The target is a lipocalin-like domain-containing protein from Flavobacteriales; the sequence may cover only one domain of it.

Target sequence: MKKYLILGMAMMVFSCSKKQSATTTQPTAVEKETIFVEKPVENINPENEPSQSSTPQGTRLDSKNEDSGLKDLSGKHPLTLQWISWDKPGSINFKKTAENEYQVSGSQKRGSDYLKIEGKVTQISGKELAFEGTVETNIKSNGGKCLRTGPQTFLATQKRKYWRMQNMVECFGLTDYVDIYF

Starting binder, a 65-residue minibinder: PFLTPEEYLDRMGLLIKDIIKTIVELRREVKENGKPSPESIERLRRYMIQLAPFMKDYEKKLAAQ

The two are predicted to dock like this:
């Protein structure tokens, strides 16, 4: 049977862009536009959401190296961009080139949509990867190809088992969650 | 499965946050410019379209538990 509602389709958010005119006064529903923060938000653990701390990195090891230290990351790791799938990962291969340095190459794809990563990673700590290279996304419904070049920082939070790219909003104003999993 | 149902719900929360952030931007544009920009409308549309696939996948994960 079908009968599940694909509501998102029939219902567009649209503000009638007609001029206001007789807007006499009174913002009528001023008291409670519950779009907001008070209730639902704190249930969601906003990971290392871009708190907009686009901090340059590379040598900032001020978050002391925990005892787990730097590990050998050689081999394949799962890789996701949410616009493709969080649940069907691609992979990224880490090929060691020096202590704590790796040449990396990876991808995820679904149909014509893809994520491709190529470059060098230096492991700064158990929670931080410094990347230099290219991160290319091509998501047709989002506007197509977008290329990030140069340095990127991938950070892991305490309880998560993946590093997330911190430059999340560069392509078409949309947030991209690019995650490399332990 | 790659993600547990709980992990998948956390991801849906990120999508909701992105939707809310975009709505806040649309309201600012109406206040300042009299109407929302086409770009903000399109971003909201893209986030909203993503909700149905997420819900469908979440239901599958629950059924597999």

Every structure and outcome below is computed: a structure prediction model's interface score, not an assay, decides how each variant compares, and whether any of these designs really binds is unknown.

The first variant combines L3A and R46K. In the baseline, here the starting binder, L3 lies in the N-terminal loop, packing against target W86 while its backbone hydrogen-bonds to D87. R46, on the second helix, contacts S141 and N142 and hydrogen-bonds to their backbone. With L3A and R46K in place, predicted binding stays about level, and the baseline is kept. A3 has only marginal contact with D87, whereas K46 keeps a hydrogen bond to the S141 backbone and touches N142 and L174. The pose shifts: binder F2 loses P78, D87 and P89, while R11 gains a salt bridge with D87 and L15 reaches W86. These gains may offset the losses.

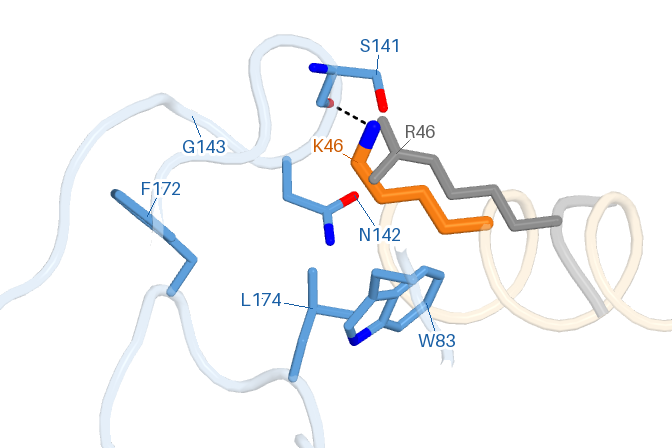
Close-up of R46K, with the old side chain in gray, the new one in orange and target residues, including S141, N142 and L174, in blue. Throughout, dashed lines are the polar contacts of just the one model drawn; the text follows the consensus of the predictions, so the two can differ.

The next variant carries F2K, R11I and Y47F. F2, in the N-terminal loop, packs against target P78, D87, P89 and Y181. R11, on the first helix, lies against W86 and Y162, with the like charge of R164 nearby. Y47, on the second helix, packs against W83 and L174 and hydrogen-bonds to the T175 backbone. This triple substitution is predicted to leave the binder holding the target far more loosely, and the baseline stands. The model settles on no reliable placement, so new contacts cannot be read. One plausible contributor is Y47F, which removes the hydroxyl needed for the side chain's hydrogen bond, but the three effects cannot be separated.

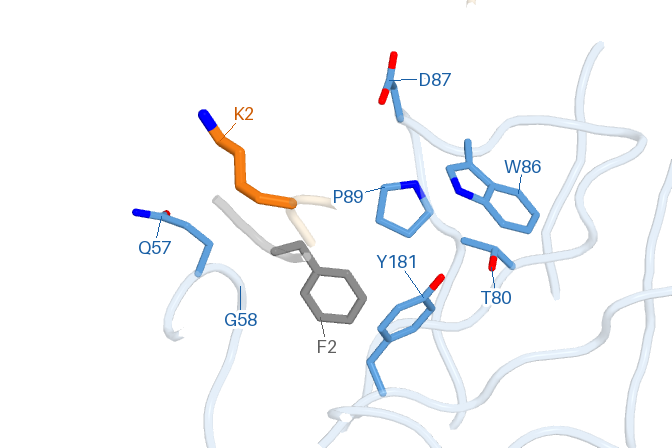
Close-up of F2K, with target residues including W86, D87, P89 and Y181.

R11F is then paired with Q50N. R11 has the contacts just described, and Q50, on the second helix, packs against target W83. The R11F, Q50N variant is predicted to bind the target far worse and is not adopted. F11 still packs against W86 and Y162, and N50 still meets W83, so the substituted positions do not explain the drop. The pose does shift, and binder Y8 loses D87 while L14 loses W86; those losses may contribute.

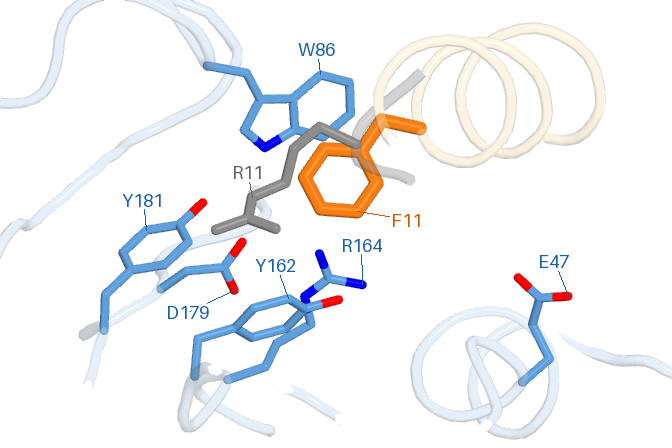
Close-up of R11F, with target residues including W86, Y162 and R164.

K17G is a single substitution on the first helix, at a position with no steady target contact. For K17G, predicted affinity for the target is maintained, at about the baseline's level, and the baseline is retained. G17 also makes no steady contact, although the pose shifts and binder R11 gains a hydrogen bond to Y181. The small effect is consistent with a side chain that takes no direct part in the interface.

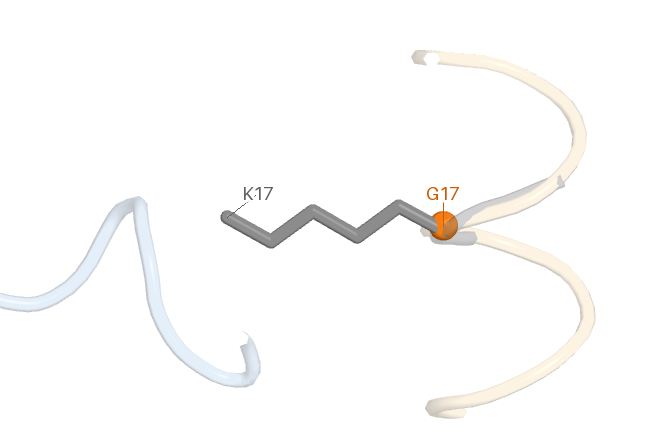
Close-up of K17G, with the old binder laid onto the new pose; no target residue is close enough to be drawn.

The following variant has G13I, Q50D and K61Y. G13, on the first helix, makes only slight contact with target I44. Q50 packs against W83, and K61, near the end of the second helix, packs against D87 and forms a salt bridge with it. With G13I, Q50D and K61Y in place, predicted binding falls far below the baseline, which remains unchanged. No dependable pose emerges. K61Y removes the positive charge that pairs with D87, a likely cost, though the contributions of the other two substitutions remain unknown.

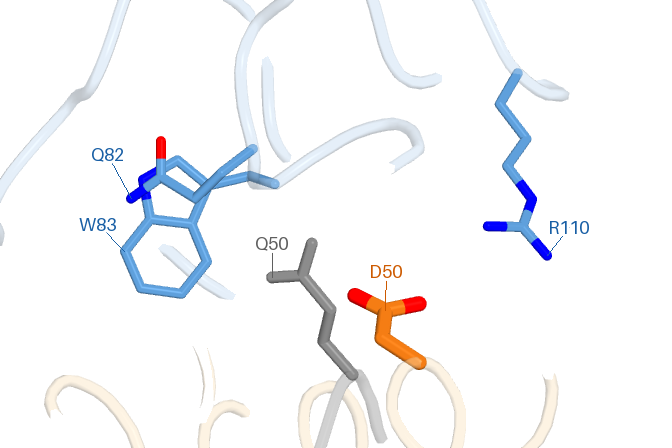
Close-up of Q50D, with target residues Q82, W83 and R110.

R11L and D18H come next, both on the first helix. R11 packs against target W86 and Y162, close to R164, and D18 hydrogen-bonds to T175 and Y177. With this pair, the binder is predicted to hold the target far more loosely, so neither substitution is carried forward. The modelled placement is too uncertain to yield contacts. Replacing the acidic D18 may disturb its hydrogen bonds, but R11L changes at the same time and the result cannot be assigned to either.

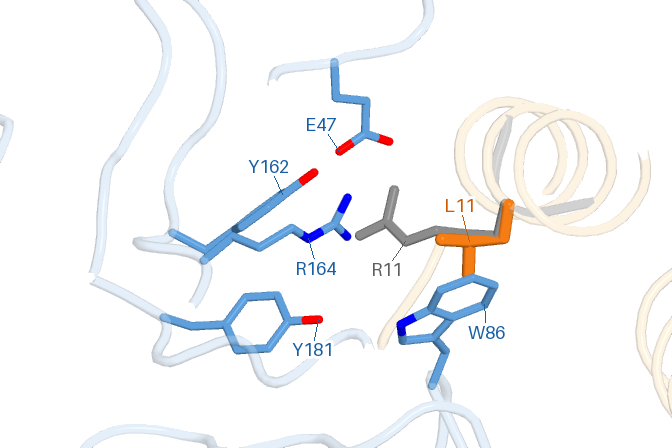
Close-up of R11L, with the variant laid onto the earlier design's pose and target residues including W86, Y162 and R164.

Another triple variant brings together R11Y, L14T and Y47H. R11 lies against target W86 and Y162; L14, also on the first helix, packs against W86 and Y177; and Y47 packs against W83 and L174 while hydrogen-bonding to the T175 backbone. The R11Y, L14T, Y47H variant is predicted to bind the target far worse, and the baseline is unchanged. Again there is no trustworthy pose. L14T puts a smaller, more polar side chain beside two aromatic residues, which may weaken packing there, but no single substitution can be held responsible.

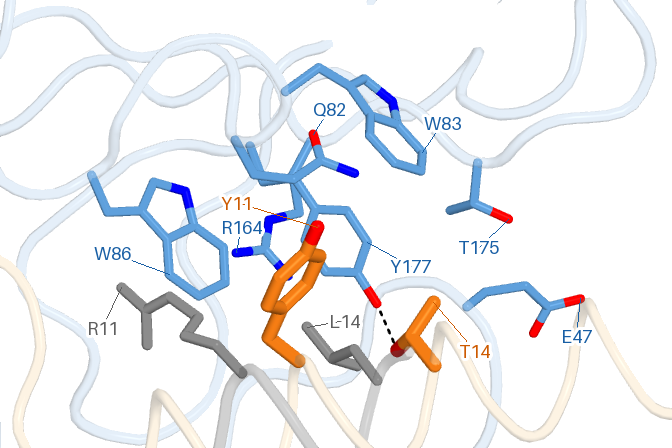
Close-up of L14T and R11Y, with target residues including W86, R164 and Y177.

F2L, I23F and K61H are tested together. F2 packs against target P78, D87, P89 and Y181; I23, on the first helix, has no steady target contact; and K61 packs against D87 and forms a salt bridge with it. For F2L, I23F and K61H, predicted affinity for the target is much worsened, and the variant is set aside. The model gives no firm arrangement of the interface. F2L keeps a hydrophobic side chain but loses the aromatic ring, and K61H weakens a dependable positive charge; either could matter, and the data do not separate them.

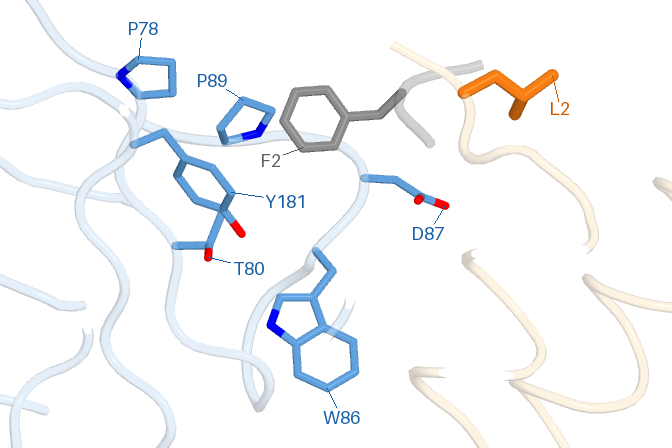
Close-up of F2L, with target residues including P78, D87, P89 and Y181.

The next variant joins R11M and R46L. R11 packs against target W86 and Y162 near the like-charged R164, and R46 packs against S141 and N142 while hydrogen-bonding to their backbone. With R11M and R46L in place, predicted binding rises, and this variant becomes the new baseline. M11 keeps W86 and Y162, while L46 retains only S141. The pose shifts, and binder E7 gains a salt bridge with K161. R11M plausibly helps by keeping a long, apolar-compatible side chain without a positive charge near R164, though R46L changes alongside it.

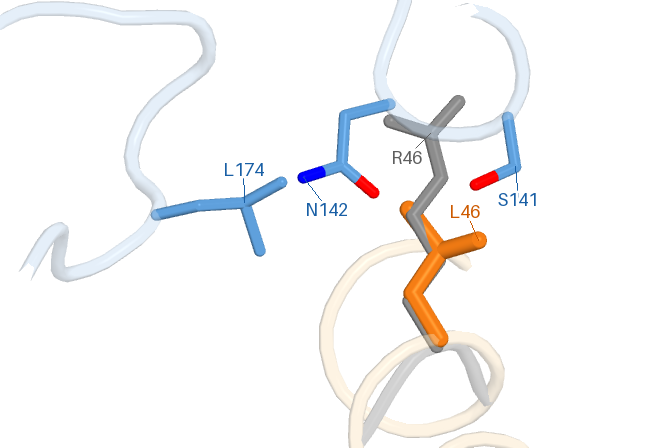
Close-up of R46L, with the old binder laid onto the new pose and target residues S141, N142 and L174.

F2H and L3F alter neighboring residues in the N-terminal loop. In the current baseline, F2 packs against target P78, D87, P89 and Y181, and its backbone hydrogen-bonds to D87. L3 packs against W86, and its backbone also hydrogen-bonds to D87. With both substitutions, the binder is predicted to hold the target far more loosely, and the baseline is kept. No confident placement is available. F2H gives up hydrophobic character beside two prolines and a tyrosine, a plausible cost, but L3F could equally contribute.

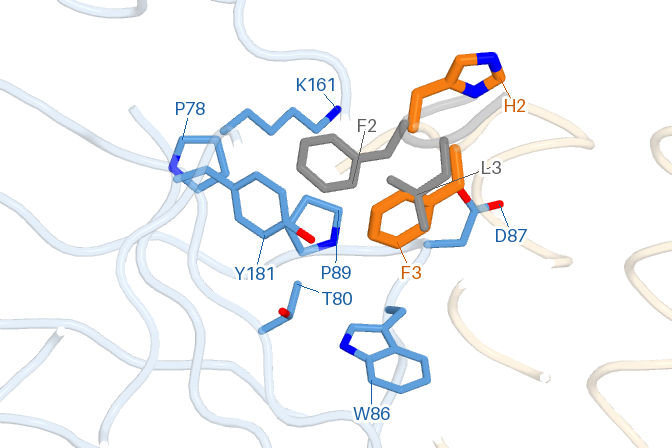
Close-up of F2H and L3F, with the variant laid onto the earlier design's pose and target residues including P78, W86, D87 and Y181.

V24I and Q50N follow. V24, on the first helix, has no steady target contact; Q50 packs against target W83 and hydrogen-bonds to the Q82 backbone. The V24I, Q50N variant is predicted to bind the target far worse, so neither substitution is retained. I24 still has no steady contact. N50 keeps W83 but loses the hydrogen bond, and after a shift in pose binder F54 no longer packs against W86. The shorter amide side chain may reach Q82 less well in this pose, but V24I prevents a clean reading.

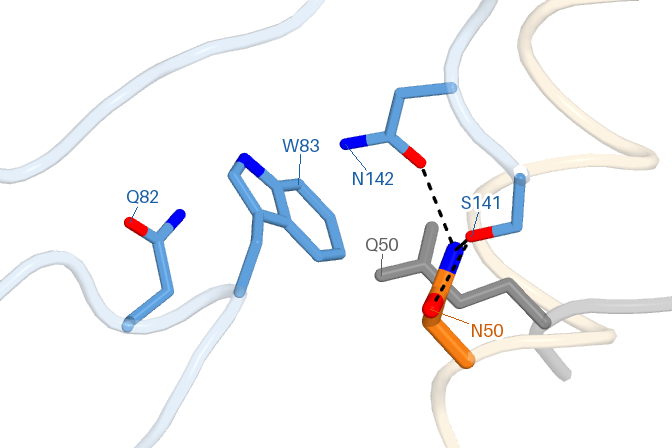
Close-up of Q50N, with target residues Q82, W83, S141 and N142.

S37L is combined with L46Q. S37, in the loop between the helices, has no steady target contact, and L46 packs against target S141. For S37L and L46Q, predicted affinity for the target is worsened, and the baseline stays in place. L37 remains without steady contact, while Q46 gains a hydrogen bond to the S141 backbone and packs against L174. The pose shifts, but these local gains do not explain the poorer result.

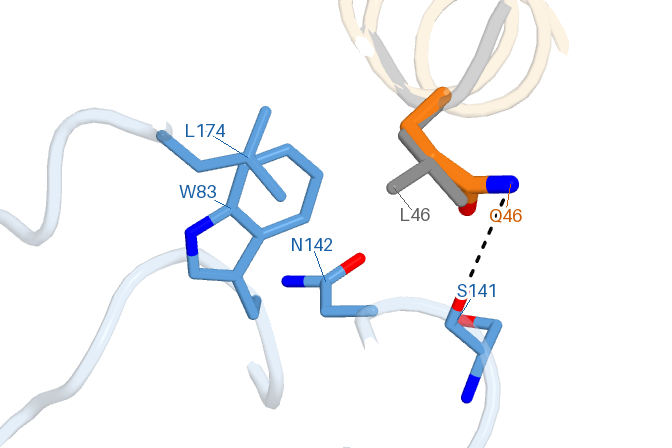
Close-up of L46Q, with the old binder laid onto the new pose and target residues W83, S141, N142 and L174.

E7Q, E39D and Y47E form the next variant. E7, on the first helix, makes a salt bridge with target K161. E39, on the second, has no steady target contact, while Y47 packs against W83 and L174 and hydrogen-bonds to the T175 backbone. With E7Q, E39D and Y47E in place, predicted binding falls far below the baseline, which is retained. The interface cannot be modelled with confidence. Y47E replaces an aromatic ring with a charged side chain beside W83 and L174, a likely mismatch, and E7Q removes the charge that pairs with K161; their shares are unresolved.

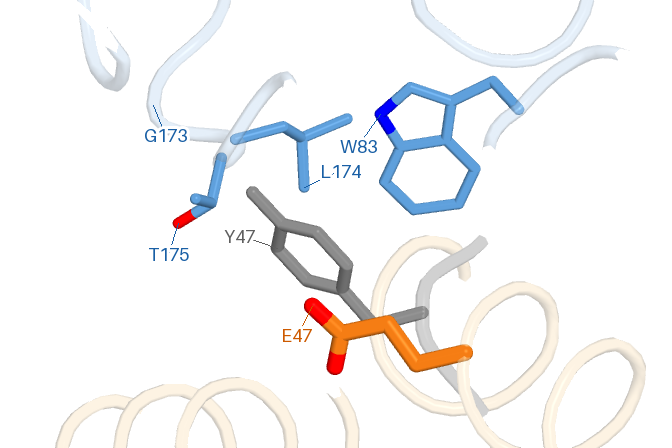
Close-up of Y47E, with target residues W83, G173, L174 and T175.

E7V, E29L and E32Q all remove acidic residues from the first helix. E7 has the salt bridge with target K161, while E29 and E32 have no steady target contact. With these three substitutions, the binder is predicted to hold the target more loosely, and the baseline does not change. None of the new residues makes steady contact. The pose shifts, costing L3's backbone hydrogen bond to D87 and Y8's packing there, although I20 gains F36 and L46 gains N142. Loss of the E7 charge is a possible cause, not an isolated one.

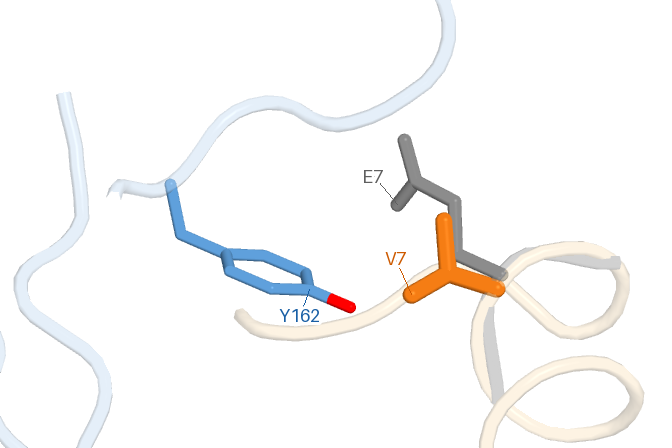
Close-up of E7V, with the old binder laid onto the new pose and target residue Y162.

L14F is a single substitution on the first helix, where L14 packs against target W86 and Y177. The L14F variant is predicted to bind the target better, and it becomes the baseline. F14 leaves W86 and instead packs against R160, R164 and Y177, with a backbone hydrogen bond to Y177. The pose shifts: binder D10 gains a salt bridge with R160 and M11 gains Y181, while F2 loses its packing on D87 and L3 its backbone hydrogen bond there. A larger aromatic side chain probably suits this patch of arginines and tyrosine.

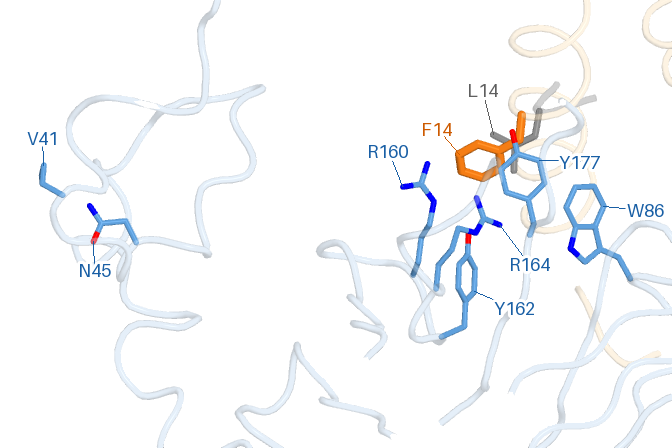
Close-up of L14F, with target residues including W86, R160, R164 and Y177.

Y8S, K21E and Q50N are introduced together. Y8, on the first helix, packs against target W86 and D87; K21, farther along that helix, makes only slight contact with V169 and T175; and Q50 packs against W83 and hydrogen-bonds to the Q82 backbone. For Y8S, K21E and Q50N, predicted affinity for the target is improved, and all three enter the baseline. S8 has little contact with D87, and E21 has no steady contact. N50 keeps the earlier interactions and adds packing and a further hydrogen bond to Q82. The pose shifts, with F2 and L3 regaining their D87 contacts and Y47 reaching T175. The polar match between N50 and Q82 may help, but the three substitutions are not separated.

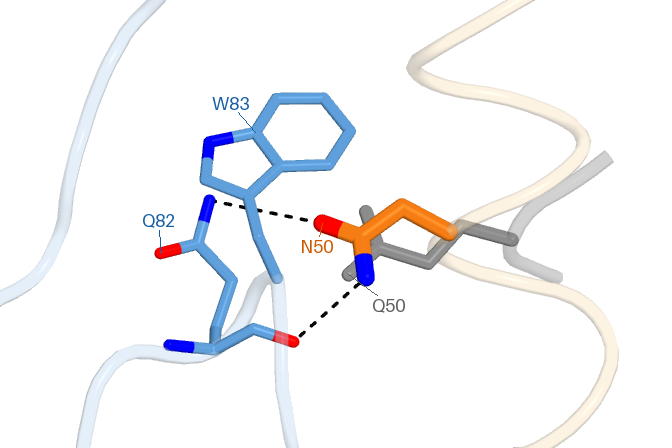
Close-up of Q50N, with the old binder laid onto the new pose and target residues Q82 and W83.

R43Y is a single substitution on the second helix, where R43 packs against target G173 and L174. With R43Y in place, predicted binding falls far below the baseline, which is kept. Y43 turns to Q166 and M168, packing against both and hydrogen-bonding to Q166. Meanwhile the pose shifts, and L46 loses L174, Y47 loses T175 and N50 loses its side-chain partner Q82. The new contacts probably do not repay this wider loss.

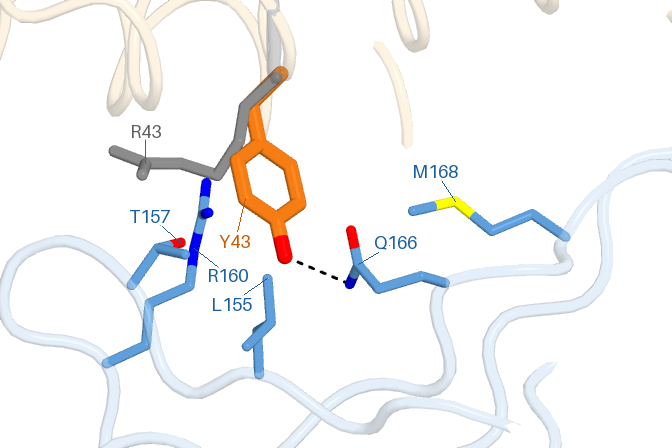
Close-up of R43Y, with the old binder laid onto the new pose and target residues including R160, Q166 and M168.

I16W is paired with N50S. I16, on the first helix, has no steady target contact, whereas N50 packs against target Q82 and W83 and hydrogen-bonds to both the side chain and backbone of Q82. With this pair, the binder is predicted to hold the target more loosely, and the baseline remains. W16 still makes no steady contact; S50 has only a faint contact with W83, and Y47 loses T175. The shorter serine, lacking the amide, probably cannot replace asparagine's interactions, though I16W may also contribute.

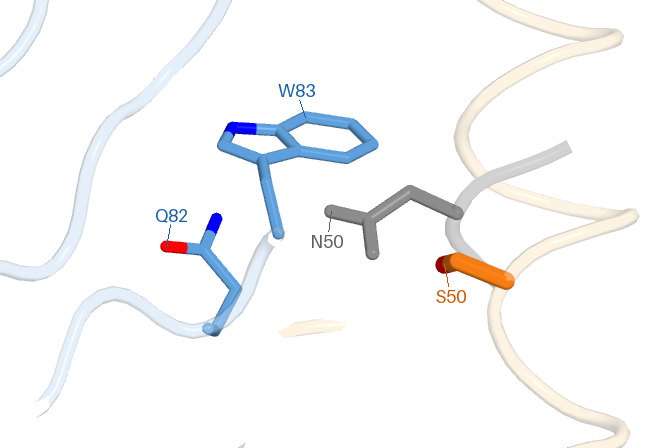
Close-up of N50S, with target residues Q82 and W83.

The best design overall is therefore the Y8S, K21E, Q50N variant, which also carries R11M, R46L and L14F and is predicted to bind far better than the starting binder.

Final binder: PFLTPEESLDMMGFLIKDIIETIVELRREVKENGKPSPESIERLRLYMINLAPFMKDYEKKLAAQ

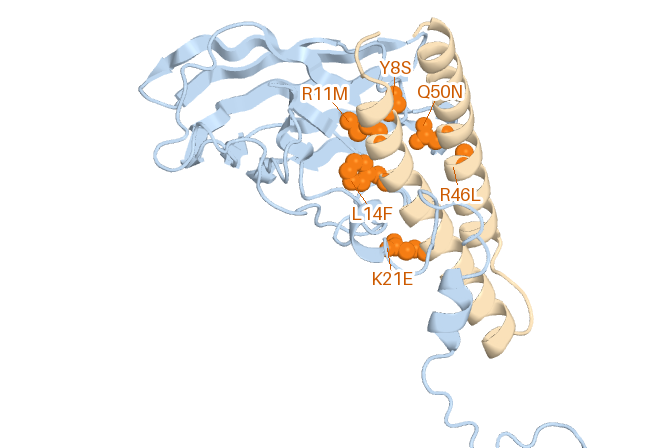
The whole final complex, with the target in pale blue, the binder in pale orange and the side chains that differ from the start shown as orange spheres.

Taken together, the predictions favor a binder that covers the target's aromatic and proline-rich surface with hydrophobic side chains and places polar or charged groups at specific partners. In the N-terminal loop, F2 meets P78, D87, P89 and Y181; lysine, leucine and histidine all appear in much poorer variants, though always with other substitutions. L3 contributes packing on W86 and a backbone hydrogen bond to D87, but the level result with L3A suggests some tolerance.

On the first helix, position 11 favors a flexible, uncharged methionine against W86, Y162 and Y181. Isoleucine, leucine, phenylalanine and tyrosine all accompany large predicted losses, so hydrophobicity alone does not seem to be enough, although none was tested by itself. Position 14 has clearer support: phenylalanine improves on leucine as a single substitution, beside R160, R164 and Y177. Acidic D10 and D18 suit R160 and the T175/Y177 pair, respectively.

On the second helix, R43 is best left in place, since tyrosine alone is costly. Y47 combines packing on W83 and L174 with hydrogen bonding at T175, and phenylalanine, histidine and glutamate all occur in far weaker variants. Leucine at 46 is favored in combination, but the evidence is not isolated. At position 50, asparagine engages Q82 and W83 well in the final setting, yet it also appears in two much poorer variants, so its value seems to depend on context; aspartate and serine find no support. K61 should keep its positive charge opposite D87, with the caution that its replacements were never tested alone.

The main things to avoid are losing these anchors, placing more positive charge near R164, and assuming that a new local contact pays for a shift in the whole pose.